Researcher: The target is a universal stress protein from Aquificota.

Target sequence: MSYKNILVGYDGSDPSKKALKKAVELSKIMKSDLHIVGVVRPFQFAAVDFILPEEIEAYEKEEISKEERFLKEALEIAKESGIEAKTKVLEGEPAEELMSYADANGCDLIVVGHRGAGGFKRLILGTTAGNLVKYANQSVLVVK

Starting minibinder: MIEEIYELDGKRIIIVDLDGRRLAIVVSEDDDDSLLILPYDTAPSESNAELIRHFKGRSPSADEIEDIAEFFEELEEQ

In silico complex, binder last:
């Protein structure tokens, strides 16, 4: 029996909330364990030519704390549906981290939200969803 | 590029090639137009068939098939 473990990417955005609700629904129906993972990207220097290392560290620490709060909320949502989920905050490129986590934990399905206009004619996937579709060995569900 | 259209449980499932990888594409029955993408070999596995049934897939229209084909063609070029 496949799909013993379902992985959902969650960052507190509206698309990720839709993805979470779908992942919880599938976890109940298929009697799968649910993993809720948030990935925090590294600090980007594009807008600032010069910044102190302490300011970078403080920013990254705050982003991790924010994501931890989002995952706590997500855990409660799953619990309301009778699902005891596992949560984890990772740092890195979201698609790479989600695929690595799925491999390490035997997750056969990766669930993510999309970013973009409706309909397939103008389907626009965010970098995370696009990279997952292109490179993941697992099944991928893109929730709109 | 679309290589074939396969029928499972009365629903059409699109098989695409993406850089030598075969993927089965299932469109959601729900209004949200969610897209399930499955690794595909020579035939659907029982676990894939089970997931498709729980996902509530539907047959895409001819226009949607063309849109999906264009999307995967563009994705391959990246």
């Amino acid at each position: 029996m496949s799909y013993k473990n379902i992985l959902v990417g969650y960052d507190g955005s509206d698309p990720s909330k839709k993805a979470l609700k779908k992942a919880v629904e599938l976890s109940k129906i298929m009697k799968s364990d649910l993993h809720i993972v948030g990935v925090v990207r590294p600090f980007q220097f594009a807008a600032v030519d010069f910044i102190l290392p302490e300011e970078i560290e403080a920013y990254e620490k705050e982003e991790i704390s924010k994501e931890e709060r989002f995952l706590k909320e997500a855990l409660e949502i799953a619990k309301e549906s009778g699902i005891e989920a596992k949560t984890k905050v990772l740092e890195g490129e979201p698609a790479e981290e989600l695929m690595s986590y799925a491999d390490a934990n035997g997750c056969d399905l990766i669930v993510v939200g999309h970013r973009g206009a409706g309909g397939f004619k103008r389907l626009i996937l965010g970098t995370t969803a696009g990279n997952l579709v292109k490179y993941a060995n697992q099944s991928v569900l893109v929730v709109k | 590029m679309i290589e074939e259209i396969y029928e499972l449980d009365g629903k059409r499932i699109i098989i695409v090639d993406l850089d030598g990888r075969r993927l089965a594409i299932v469109v959601s029955e729900d209004d949200d137009d969610s897209l399930l993408i499955l690794p595909y070999d020579t035939a659907p596995s029982e676990s894939n068939a089970e997931l498709i049934r729980h996902f509530k897939g539907r047959s895409p229209s001819a226009d949607e098939i063309e849109d999906i084909a264009e999307f995967f063609e563009e994705l391959e070029e990246q």

Modeller: All structures and binding outcomes here are computed predictions, not measurements.

Researcher: What does the binder edit Ser34Glu do? This loop serine hydrogen-bonds to the backbone of target Lys144.

Modeller: Predicted affinity falls. The glutamate forms a salt bridge with target Lys22 and touches Val143, but the Lys144 bond is gone. The new charge pair apparently does not repay that loss, and the starting design remains the template.

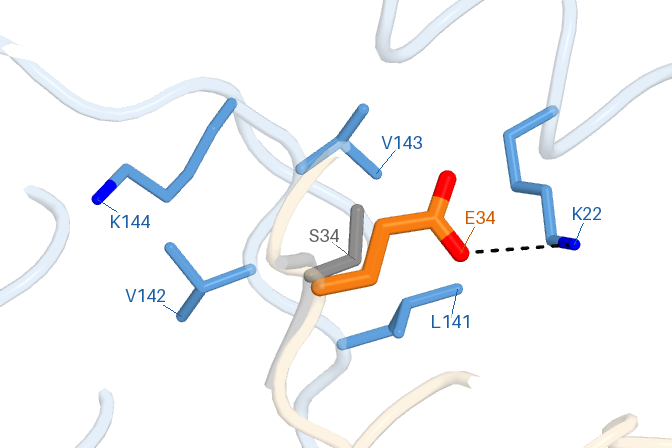
Ser34Glu near target Lys22 and Lys144, with the old side chain gray, the new one orange and target residues blue. The close-ups each come from a single predicted structure, whose polar contacts are dashed; the text follows the consensus of the predictions, so the two can differ.

Researcher: And Leu35Glu/His54Pro/Asp67Glu/Gln78Arg? On the target, Leu35 touches Phe120 and pairs backbones with Val142, His54 meets Ile29 and Met30, Asp67 meets Phe120 and Lys121, and Gln78 hydrogen-bonds to Lys134.

Modeller: The modelled interaction gets much weaker, with no reliable placement of the binder. Proline may break the first helix, and charge may not suit the pairing strand, but neither edit is isolated.

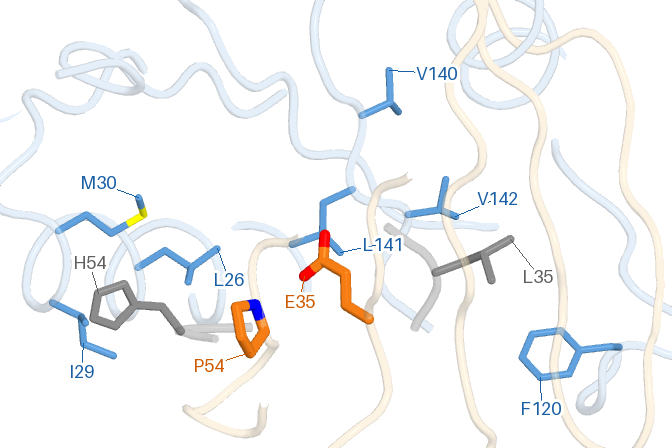
Leu35Glu/His54Pro overlaid on the template's pose, near target Ile29, Met30 and Val142.

Researcher: What about His54Ala/Phe71Trp? His54 lies against target Ile29 and Met30, and Phe71, in the second helix, against target Leu123 and Leu125.

Modeller: Predicted affinity rises sharply, and this becomes the template. Both positions keep those partners. Alanine may fit a tight spot while tryptophan covers more hydrophobic surface, though their contributions cannot be separated.

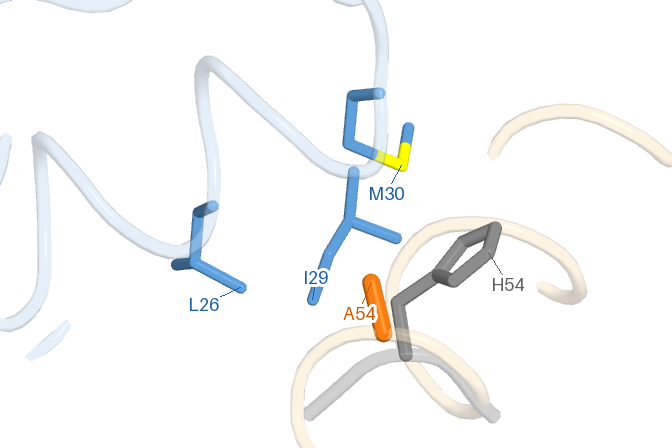
His54Ala beside target Leu26, Ile29 and Met30.

Researcher: How does Asp33Gly/Pro39Lys fare? Loop residue Asp33 touches target Lys144, and Pro39, on the pairing strand, touches target Met1, Gln138 and Ser139.

Modeller: It is predicted to be very damaging, and no convincing complex emerges. Losing proline's rigidity and packing could be responsible, although the glycine may contribute.

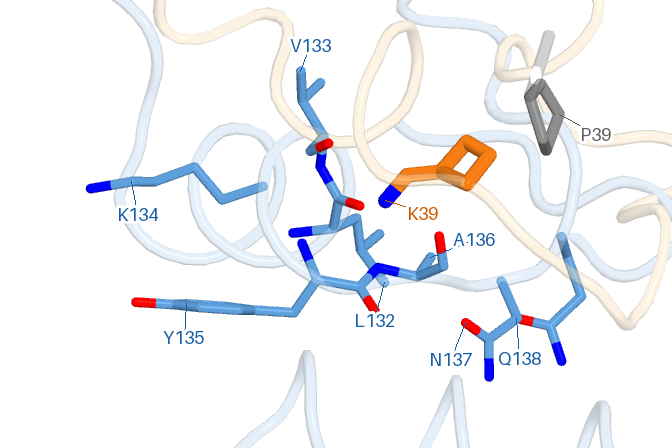
Pro39Lys overlaid on the template's pose, near target Asn137 and Gln138.

Researcher: And Ser47Thr/Leu51Tyr, in the first helix? Ser47 hydrogen-bonds to target Met1, while Leu51 nestles among target Tyr3, Met30 and Leu109.

Modeller: This variant is predicted to bind more weakly. Threonine makes no lasting contact, and the tyrosine lies against target Met1, Ser2 and Tyr3. Its ring may be too large for leucine's hydrophobic site.

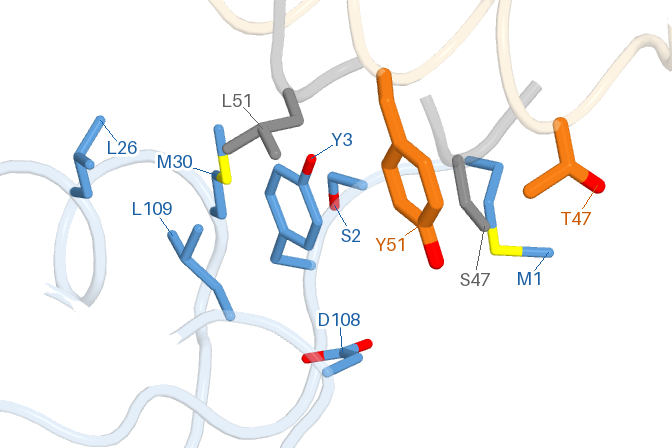
Ser47Thr/Leu51Tyr with target Met1, Tyr3, Met30 and Leu109.

Researcher: What of Ile25Val/Leu38His/Glu64Asp/Trp71Phe? On the target, Ile25 has no regular partner, Leu38 grazes Tyr3 and Ser139, Glu64 touches Phe120, and Trp71 covers Leu123 and Leu125.

Modeller: The modelled interaction gets weaker. Histidine gains a hydrogen bond to target Ser139, but the aspartate loses target Phe120 and the phenylalanine trades target Leu123 for Val133. That fits a preference for tryptophan without proving it.

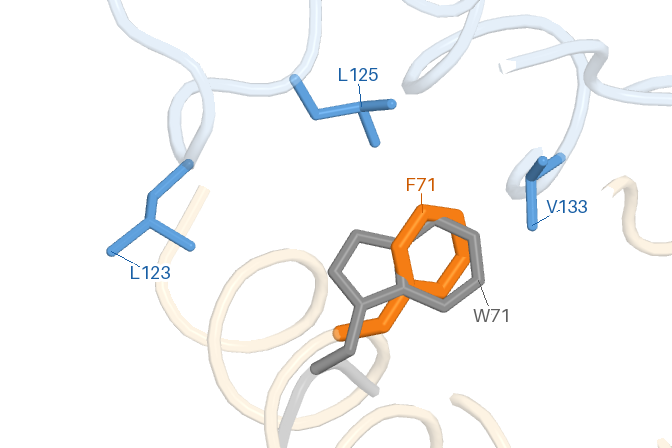
Trp71Phe among target Leu123, Leu125 and Val133.

Researcher: What about Ala54Leu alone, where alanine rests against target Ile29 and Met30?

Modeller: Predicted affinity falls steeply. Leucine keeps only Ile29, and binder Glu50 also loses target Met30. Extra bulk probably pushes the helices apart, suggesting that small size matters here.

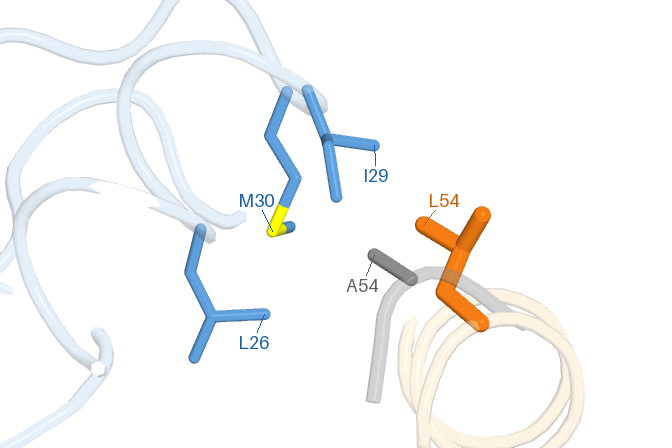
Ala54Leu facing target Leu26, Ile29 and Met30.

Researcher: And Asp19Asn/Asp33Val/Leu38Ile/Ser47Ala? Asp19 and Leu38 only brush the target, Asp33 touches its Lys144, and Ser47 contacts its Met1 and Tyr3.

Modeller: The set is predicted to be harmless, and the template stays. Valine reaches target Phe120, while alanine keeps target Tyr3 without the Met1 hydrogen bond, which therefore seems dispensable.

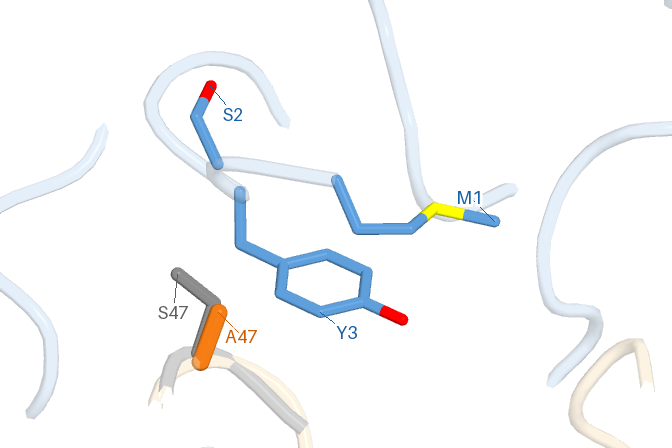
Ser47Ala beside target Met1, Ser2 and Tyr3.

Researcher: What happens with Asp19Gln/Ile37Thr/Leu38Thr/Pro39Leu? Asp19 and Leu38 make marginal contact, Ile37 pairs backbones with target Val140, and Pro39 meets target Met1, Gln138 and Ser139.

Modeller: It is predicted to bind far more weakly, without a dependable pose. Changing three consecutive strand residues may disturb the pairing, since even backbone hydrogen bonds rely on side chains to hold a strand in place.

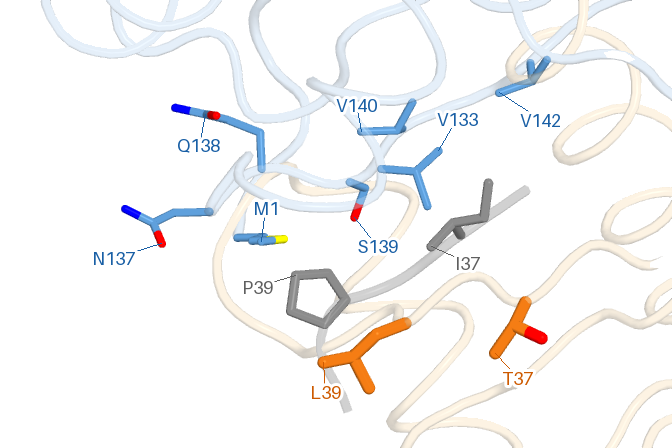
Ile37Thr/Pro39Leu overlaid on the template's pose, near target Gln138, Ser139 and Val140.

Researcher: And Asp32Ile/Ser34Phe/Asp67Tyr/Leu75His? Both loop residues skim target Lys144. In the second helix, Asp67 meets target Phe120 and Lys121, and Leu75 meets target Gly130, Val133 and Lys134.

Modeller: These edits are predicted to be very harmful, leaving the binder's position uncertain. One plausible cause is polar histidine replacing a leucine that fits against the target's helix.

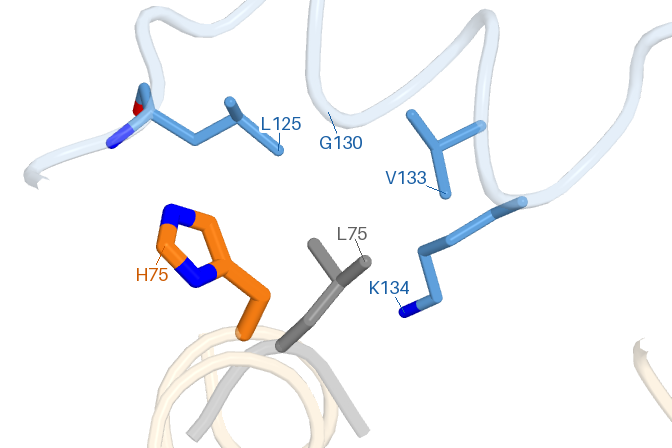
Leu75His overlaid on the template's pose, near target Gly130, Val133 and Lys134.

Researcher: How about Asp33His/Glu70Met? Asp33 touches target Lys144, while Glu70, in the second helix, has no stable contact.

Modeller: Predicted affinity is about unchanged, so neither is kept. Histidine only grazes Lys144 and methionine finds no partner, suggesting that both positions are peripheral.

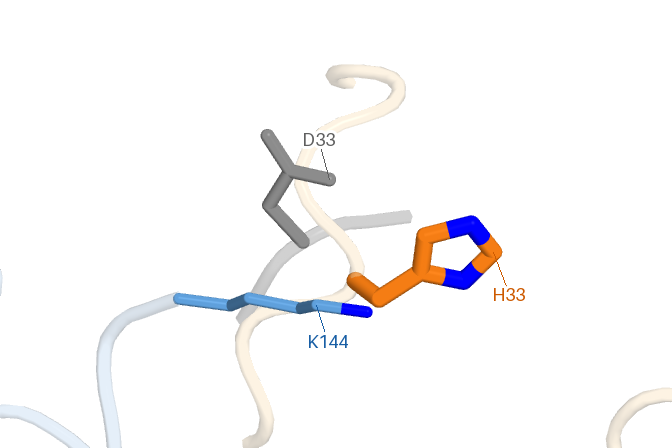
Asp33His next to target Lys144.

Researcher: What of Asp33Gly/Ser47Ala/Asn48Gly/Arg58Lys? On the target, Asp33 meets Lys144, Ser47 hydrogen-bonds to Met1 and Asn48 to Tyr3. Loop residue Arg58 lacks a steady partner.

Modeller: The modelled interaction gets stronger, making this the template. Both hydrogen bonds go, but alanine rests on target Met1 and Tyr3. The glycines make little contact and the lysine none that lasts. Nonpolar packing may suit this spot, though no edit is isolated. Asp33Gly's presence also points to Pro39Lys as the earlier problem.

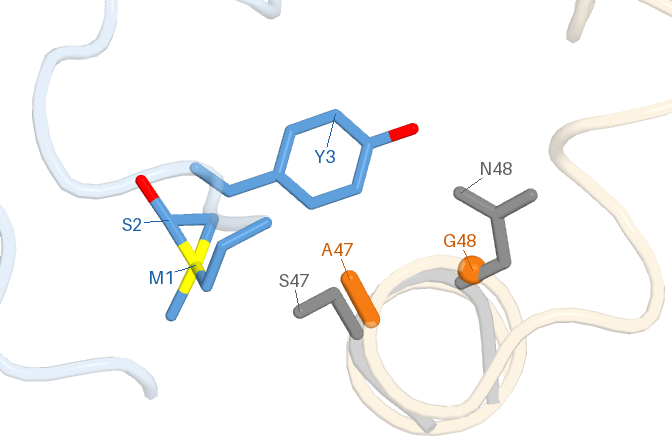
Ser47Ala/Asn48Gly near target Met1, Ser2 and Tyr3.

Researcher: And Ile13Val, at a second-strand position with no persistent target contact?

Modeller: It is predicted to be tolerated, but is not carried forward. Valine also stays off the interface, so one methyl group less probably matters little.

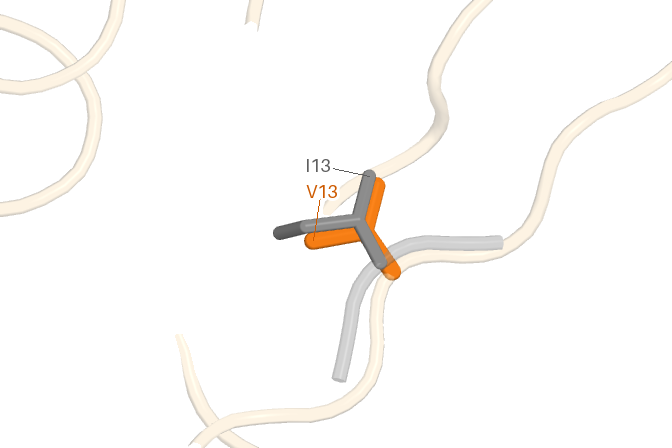
Ile13Val, with no target residue close enough to draw.

Researcher: What does Gly48Ile/Leu51Asp do? Gly48 brushes target Tyr3, and Leu51 sits among target Tyr3, Met30 and Leu109.

Modeller: Predicted affinity falls. Isoleucine holds no contact, and aspartate hydrogen-bonds to target Met1 and Tyr3 but leaves Met30 and Leu109. Polar bonds seem a poor substitute for that hydrophobic packing.

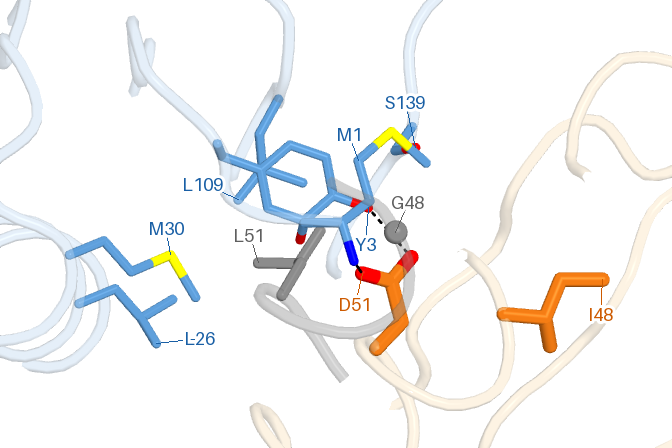
Gly48Ile/Leu51Asp with target Met1, Tyr3, Met30 and Leu109.

Researcher: And Ala47His/Leu51Ala? Ala47 touches target Met1 and Tyr3, beside the same leucine site.

Modeller: The modelled interaction gets far weaker. Histidine keeps only Met1, and the new alanine scarcely reaches Tyr3. Leaving leucine's site unfilled is a likely cost, perhaps compounded by the histidine.

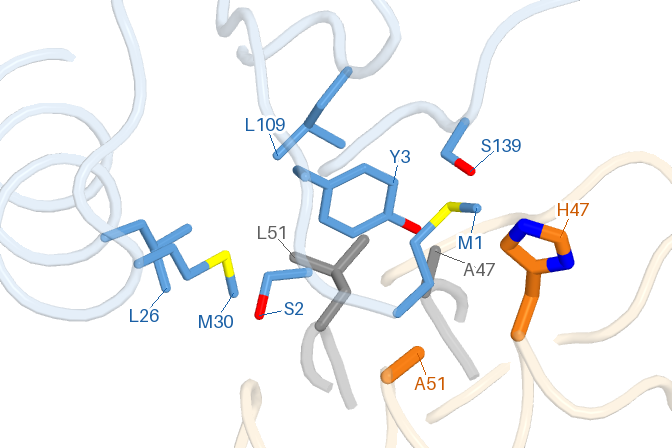
Ala47His/Leu51Ala near target Met1, Tyr3, Met30 and Leu109.

Researcher: How does Thr42Arg fare? This loop threonine lightly touches target Tyr3 and Ser139.

Modeller: Predicted affinity holds about level, and the template stays. Arginine contacts target Met1 and Tyr3 and hydrogen-bonds to the Met1 backbone, but restraining its flexible side chain may cancel the gain.

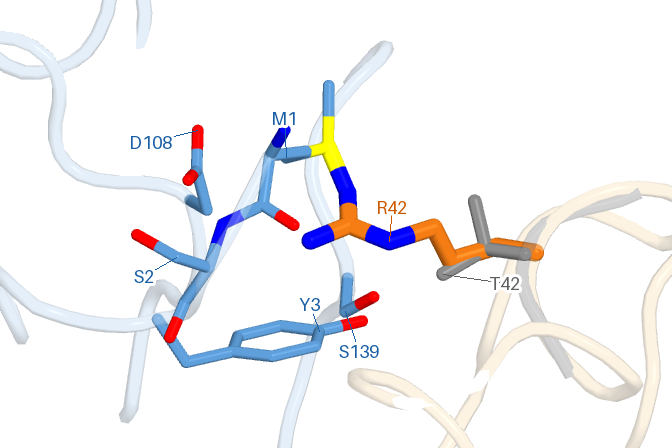
Thr42Arg beside target Met1, Tyr3 and Ser139.

Researcher: What about Leu36Tyr/Glu50Lys/Phe55Tyr/Glu70Phe? Leu36 and Phe55 press on target Leu141, Glu50 touches target Met30, and Glu70 now forms a salt bridge with target Arg122.

Modeller: This variant is predicted to bind much more weakly, and no trustworthy arrangement appears. Two tyrosines may crowd Leu141 and bury their hydroxyls, though the charge changes could also matter.

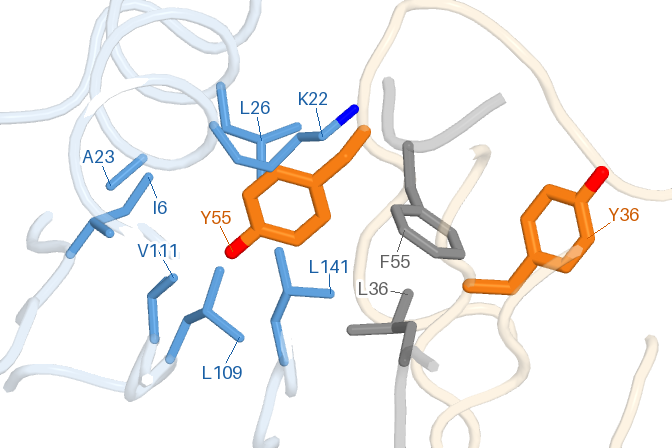
Leu36Tyr/Phe55Tyr overlaid on the template's pose, near target Leu26, Leu109 and Leu141.

Researcher: And Tyr6Arg, in the first strand, where tyrosine has no steady target partner?

Modeller: It is predicted to bind more tightly and becomes the template. Arginine makes no lasting contact either, although binder Trp71 gains packing with target Ile124, and binder Leu75 with target Lys134. The effect may be indirect, as the contacts do not explain it.

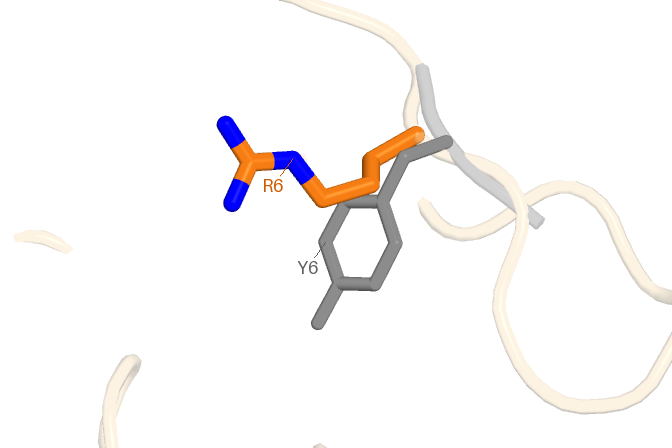
Tyr6Arg, with no target residue near enough to show.

Researcher: Which design is best overall?

Modeller: The one carrying Tyr6Arg/Asp33Gly/Ser47Ala/Asn48Gly/His54Ala/Arg58Lys/Phe71Trp. Its interface is confidently modelled, and it is predicted to bind far more tightly than the start.

Final sequence: MIEEIRELDGKRIIIVDLDGRRLAIVVSEDDDGSLLILPYDTAPSEAGAELIRAFKGKSPSADEIEDIAEWFEELEEQ

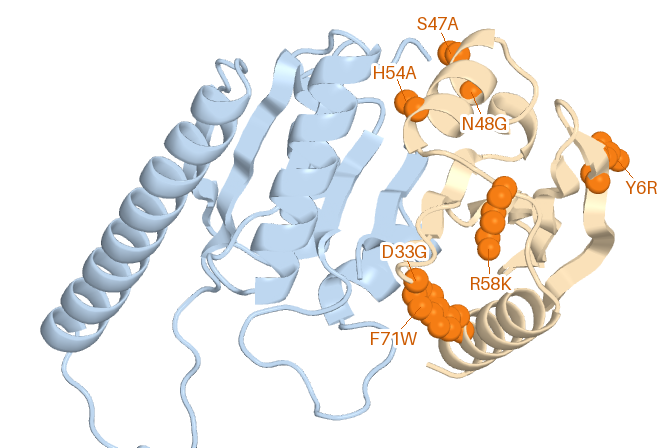
The final complex, with the target pale blue, the binder pale orange and side chains that differ from the start as orange spheres.

Researcher: What does this target want from a binder?

Modeller: The predictions favor a paired strand flanked by hydrophobic packing. Binder Leu35 and Ile37 pair with target Val142 and Val140, binder Pro39 meets target Gln138 and Ser139, and binder Leu36 and Phe55 cover target Leu141. Around them, binder Arg21 hydrogen-bonds to the target's backbone, and binder Asp30 and Asp32 form salt bridges with target Lys22.

In the binder's first helix, they favor alanine at 54 against target Ile29 and Met30, leucine at 51 reaching target Tyr3, Met30 and Leu109, and probably a small residue at 47. In the second, they favor tryptophan at 71 and leucine at 75 around target Leu125.

They argue most directly against bulk at binder position 54 and glutamate at 34. Combined edits also caution against replacing binder Leu51 or Pro39, or putting polar groups into the hydrophobic contacts. An added hydrogen bond or salt bridge does not by itself ensure higher predicted affinity.